# Tuning an antibody Fv against a DUF504 protein

The surface this binder covers has two main parts: a patch of β-strand with exposed hydrophobic side chains, and a neighbouring loop crowded with arginines. It belongs to a DUF504 domain-containing protein from Chloroflexota, and the binder is an antibody Fv. Every structure and binding outcome here is computed, and none is measured.

Target sequence: MAYSVIVHLMNEDPLLAETERLPEPGDVTMTLSHARRRDGRRPHYLTQGITEIILPMHRVSFIEVVPDEKEEEEEVVFYRD

Starting design: VH: QVQLVQSGAEVKKPGESVKVSCKASGYTFSITATHWVRQAPGQGLEWMGWIIAVWPDKQYNEKFKGRVTITADKSTSTAYMELSSLRSEDTAVYYCARRTYALDYWGQGTTVTVSS VL: DIQMTQSPSSLSASVGDRVTITCKASQNIDKELAWYQQKPGKAPKLLISSANSLQSGVPSRFSGSGSGTDFTLTISSLQPEDFATYFCQQLLSLPLTFGQGTKVEIK

Numbering runs sequentially along each chain, and binder residues are labelled VH or VL. At the start, VH covers target S4, I6, L16 and V66 and the loop from H34 to R42, while VL reaches target R42 and Q48.

## Trial 1: VH D57N

After VH D57N, the binder is predicted to show a large loss in affinity relative to the starting design. In CDR-H2, the aspartate lies against target R38 and forms a salt bridge with it. Asparagine is nearly the same size but neutral, and with it the complex cannot be modelled reliably. The negative charge therefore seems important, and VH D57 stays.

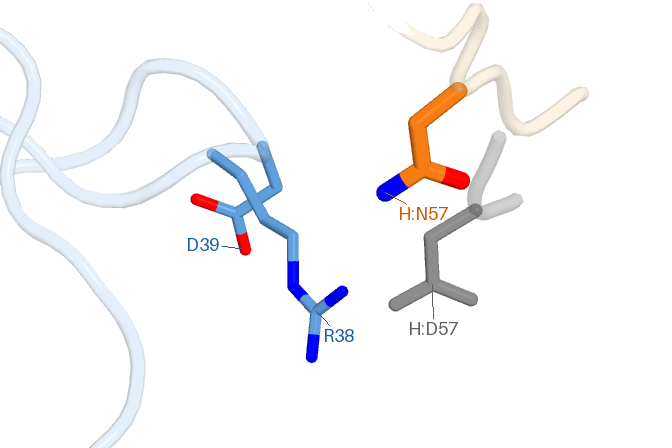
VH D57N near target R38 and D39, with the old side chain gray, the new one orange and target residues blue. Only one of the repeated predictions is pictured each time, with dashes for its possible hydrogen bonds; the text counts only contacts that most of the models share.

## Trial 2: VH I52T and VL S50G

With VH I52T and VL S50G, predicted affinity increases. In CDR-H2, isoleucine only rests against target R38, whereas threonine hydrogen-bonds to its backbone. In CDR-L2, glycine gives up the serine's hydrogen bond to target R42 and most of its contact with Q48. VH T28 also loses touch with target E69.

The new bond may outweigh those losses, though neither replacement is tested alone. Both enter the running best.

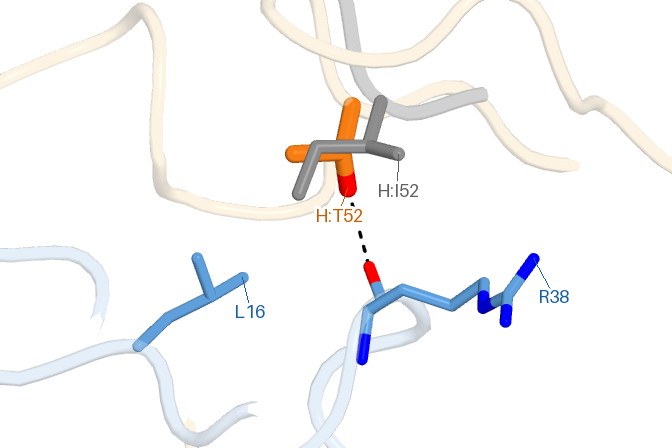
VH I52T with target L16 and R38.

## Trial 3: VH T28N and VH Y101W

This trial evaluates VH T28N and VH Y101W. The binder is predicted to bind far more weakly than the running best. In CDR-H1, asparagine keeps the threonine's hydrogen bond to target S4 and adds contacts with D68 and the V66 backbone.

In CDR-H3, the tyrosine lies against target H34, A35, R36, R41 and R42, and hydrogen-bonds to the backbone at A35 and G40. Tryptophan keeps those bonds but packs against R42, Q48 and I50. Elsewhere, VH S77, VH T100 and VL E32 lose contacts. The larger ring may fit the loop poorly, but either replacement could be responsible, and neither is kept.

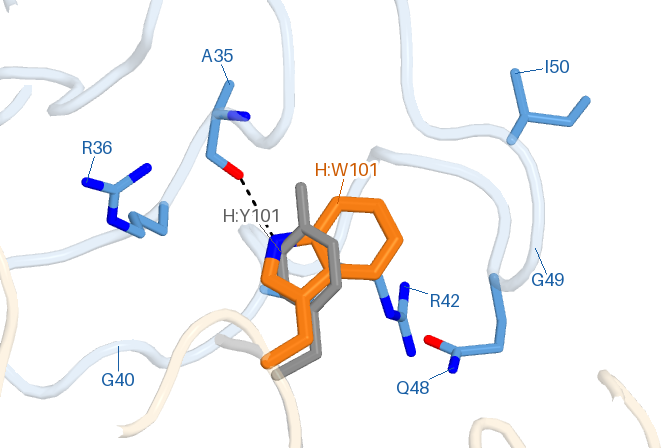
VH Y101W among target A35, R36, G40, R42, Q48 and I50.

## Trial 4: VH I31W and VH T52E

After VH I31W and VH T52E, the expected affinity falls far below that of the running best. VH I31, in CDR-H1, nestles among target S4, I6, L16 and V66, and its backbone bonds to R36. VH T52 holds the backbone of target R38.

The variant has no dependable bound structure. Tryptophan may crowd the strand patch, and glutamate, despite the nearby arginine, lacks threonine's hydroxyl. Both are dropped.

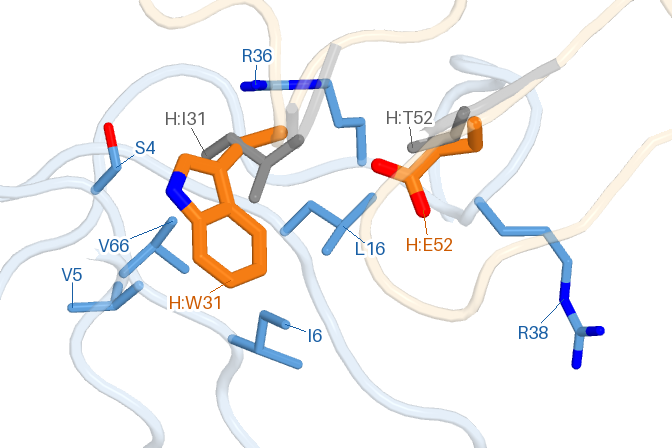
VH I31W and T52E, laid onto the earlier design's pose, with target S4, I6, L16, R36, R38 and V66.

## Trial 5: VH T28K and VH I31W

With VH T28K and VH I31W, affinity will probably decrease sharply, according to the prediction. Both original residues touch target S4, the threonine through a hydrogen bond, and the variant's placement is too uncertain to assign new contacts. The tryptophan recurs from trial 4, which makes its bulk a suspect without clearing the lysine. The running best stands.

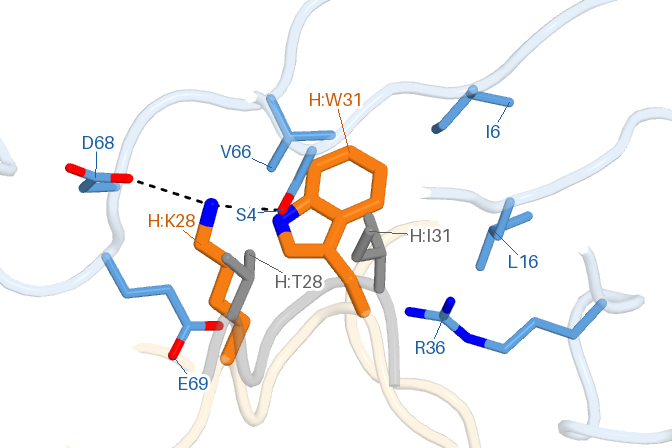
VH I31W and T28K near target S4, I6, L16, V66, D68 and E69.

## Trial 6: VH T52Y and VH Y101A

Here the replacements are VH T52Y and VH Y101A. This binder is predicted to bind much more weakly than the running best, and no trustworthy complex emerges. One replacement puts a large ring where a small hydroxyl meets the target R38 backbone. The other removes the ring that spans the target's loop. Either could be costly, and both are discarded.

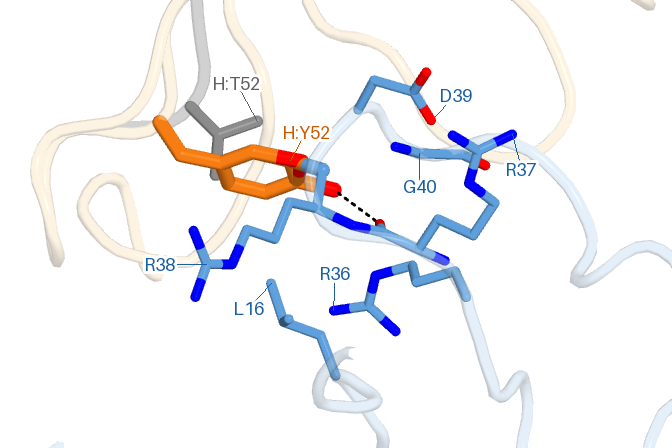
VH T52Y beside target L16 and R36 to G40.

## Trial 7: VH R99L and VH Y101G

After VH R99L and VH Y101G, the binder shows a predicted loss in affinity relative to the running best. In CDR-H3, leucine keeps the arginine's packing against target G40 and R41 but cannot form its salt bridge to D39. Of the tyrosine's contacts, glycine retains only the backbone bond to target G40.

Meanwhile, VL L91 and VL L92 gain backbone hydrogen bonds to target R41. These may cushion the loss, and the complex can evidently still be modelled without the ring. Neither replacement is kept.

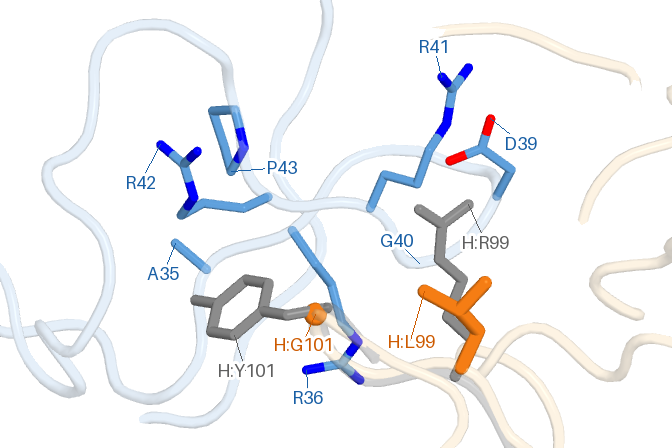
VH Y101G and R99L with target A35, R36 and D39 to P43.

## Trial 8: VH W50D

With VH W50D, predicted affinity drops steeply. The CDR-H2 tryptophan lies against target R38 and D39, while aspartate makes no lasting contact with the target. An acid might seem a natural partner for R38, but this position apparently needs the broad ring, and nearby D39 may repel a negative charge. The tryptophan stays.

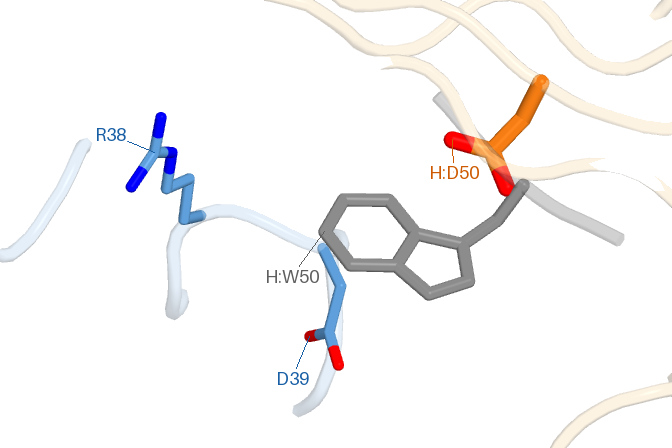
VH W50D with target R38 and D39.

## Trial 9: VH Y27W and VH Y101N

This trial evaluates VH Y27W and VH Y101N. Modelled binding is far weaker than for the running best, and the Fv finds no convincing position on the target. VH Y27, in CDR-H1, only grazes target E69, so the lost ring at VH 101 is the more obvious suspect. Still, tryptophan could disturb the shape of CDR-H1. Neither goes forward.

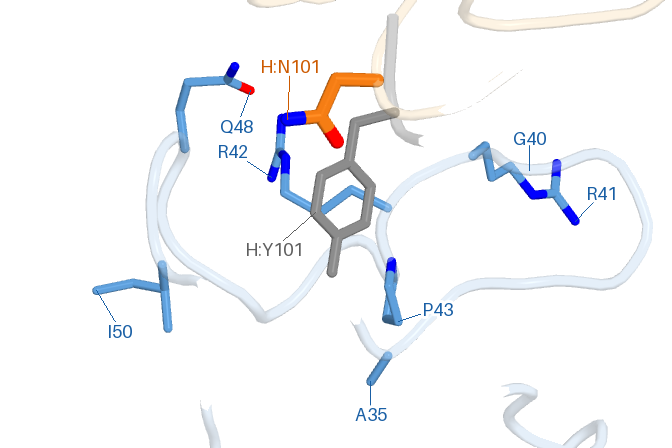
VH Y101N near target A35, G40 to P43, Q48 and I50.

## Trial 10: VH D57R and VH Y101T

After VH D57R and VH Y101T, a large loss in affinity is predicted, with no reliable bound structure. Arginine puts a positive charge where the aspartate pairs with target R38, and threonine is too small to cover the loop as tyrosine does. Given trial 1, losing the acid could be enough by itself. The running best is unchanged.

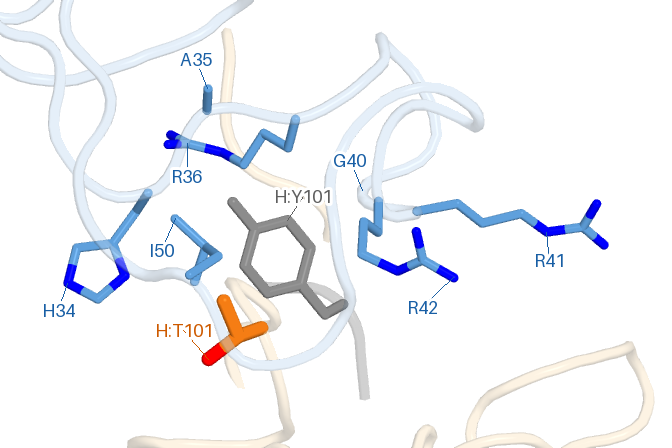
VH Y101T near target H34 to R36, G40 to R42 and I50.

## Trial 11: VH I31M and VH Y101F

With VH I31M and VH Y101F, computed affinity decreases greatly, and the binding geometry is left unresolved. Both replacements look conservative. However, methionine lacks the branched shape that sits against target S4, I6, L16 and V66, and phenylalanine lacks the hydroxyl that probably bonds to the target A35 backbone. At least one site seems to need more than a similar side chain. Both are dropped.

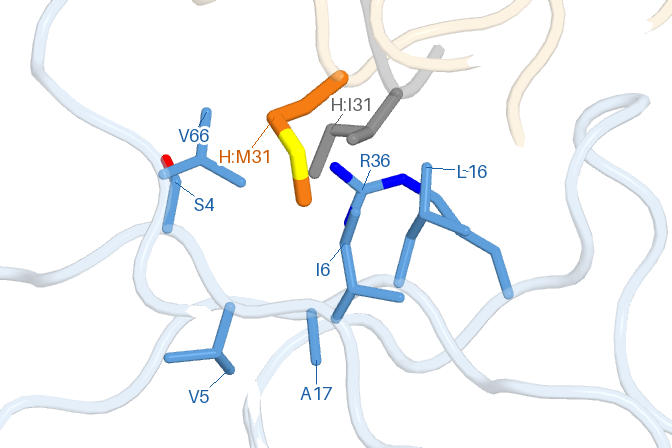
VH I31M among target S4, V5, I6, L16, A17, R36 and V66.

## Trial 12: VL S53I and VL L94D

The next replacements are VL S53I and VL L94D. This binder is predicted to bind more strongly than the running best. In CDR-L2, serine only brushes target Q48 and G49, while isoleucine settles against G49. In CDR-L3, leucine hardly reaches target D39, whereas aspartate forms a salt bridge with R41. The VL L92 backbone also bonds to target R41.

Like charges now sit close together too: VL D94 with target D39, and VH R99 with target R41. The new contacts seem to outweigh that cost, and both replacements are carried forward.

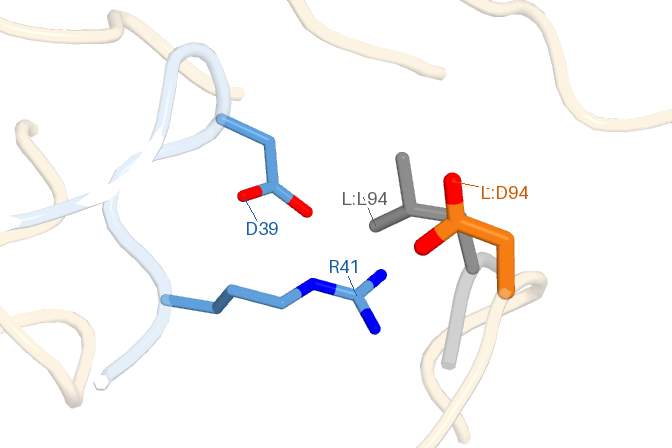
VL L94D with target D39 and R41.

## Trial 13: VH T32Y and VL G50S

After VH T32Y and VL G50S, predicted affinity falls well below that of the running best. In CDR-H1, threonine hydrogen-bonds to target R36, whereas tyrosine leans against R36 and bonds to E18. The restored VL serine regains its contacts with target R42 and Q48.

Elsewhere, VH I31 loses target I6, VH T100 loses H34 and VH S77 loses E69. The ring may push VH out of position, although the serine could contribute. Neither is kept.

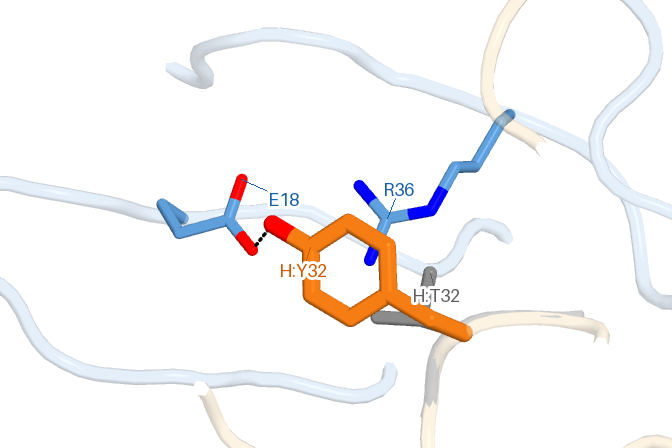
VH T32Y with target E18 and R36.

## Trial 14: VH K58T

With VH K58T, affinity is expected to increase. Neither residue at this CDR-H2 position holds a contact with the target. Elsewhere, VL I53 gains contact with target Q48, and VH W55 loses target P14. These shifts do not clearly explain the gain, though shedding a positive charge might suit an arginine-rich surface. The threonine joins the running best.

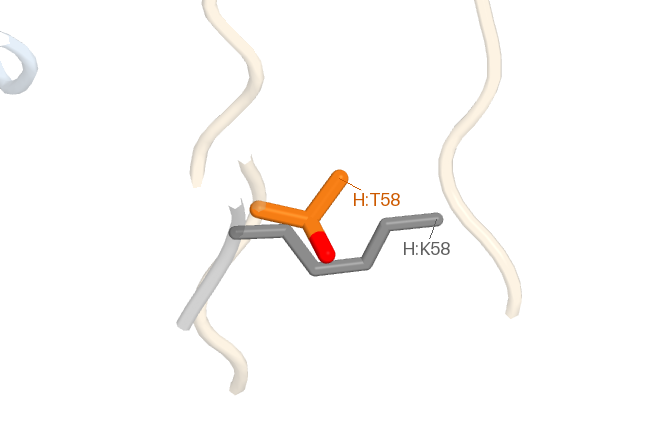
VH K58T, with no target residue close enough to be drawn.

## Trial 15: VH T100N and VL I53S

This trial evaluates VH T100N and VL I53S. The binder is predicted to bind about as strongly as the running best. In CDR-H3, asparagine rests against target H34 just as threonine does, while the VL serine gives up most of the isoleucine's contact with target Q48 and G49.

Unless the two effects cancel, both positions have some latitude, which hints that VL L94D matters more in trial 12. The running best stays.

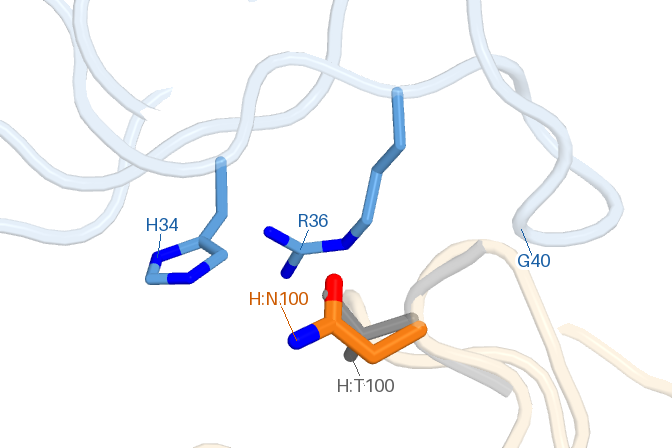
VH T100N with target H34, R36 and G40.

## What this target wants from a binder

The overall best is the design from trial 14, carrying VH I52T and K58T with VL S50G, S53I and L94D. It is predicted to bind far more strongly than the start, and its interface is modelled with confidence.

Final design: VH: QVQLVQSGAEVKKPGESVKVSCKASGYTFSITATHWVRQAPGQGLEWMGWITAVWPDTQYNEKFKGRVTITADKSTSTAYMELSSLRSEDTAVYYCARRTYALDYWGQGTTVTVSS VL: DIQMTQSPSSLSASVGDRVTITCKASQNIDKELAWYQQKPGKAPKLLISGANILQSGVPSRFSGSGSGTDFTLTISSLQPEDFATYFCQQLLSDPLTFGQGTKVEIK

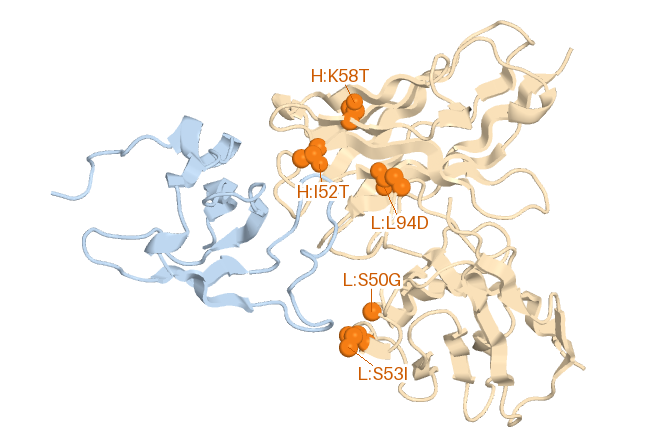
The final complex, with the target pale blue, the binder pale orange and side chains that differ from the start as orange spheres.

The predictions favor a binder that matches the target's charged loop closely. The firmest evidence, from single replacements, is for an acid at VH 57 facing target R38 and a broad aromatic at VH 50 against R38 and D39. Threonine is also preferred to lysine at VH 58, for unclear reasons.

Paired replacements give more tentative support to the rest. The favored designs have a small hydroxyl at VH 52 for the target R38 backbone, arginine at VH 99 for D39, and aspartate at VL 94 for R41. They keep tyrosine at VH 101 across the loop, branched isoleucine at VH 31 on the strand patch, and threonines at VH 28 and 32 for target S4 and R36.

The predictions argue against removing the salt bridges, shrinking VH W50, exchanging VH Y101 even for another aromatic, or putting large rings at VH 31, 32 or 52. VH 100 and VL 53 appear to leave more room for variation.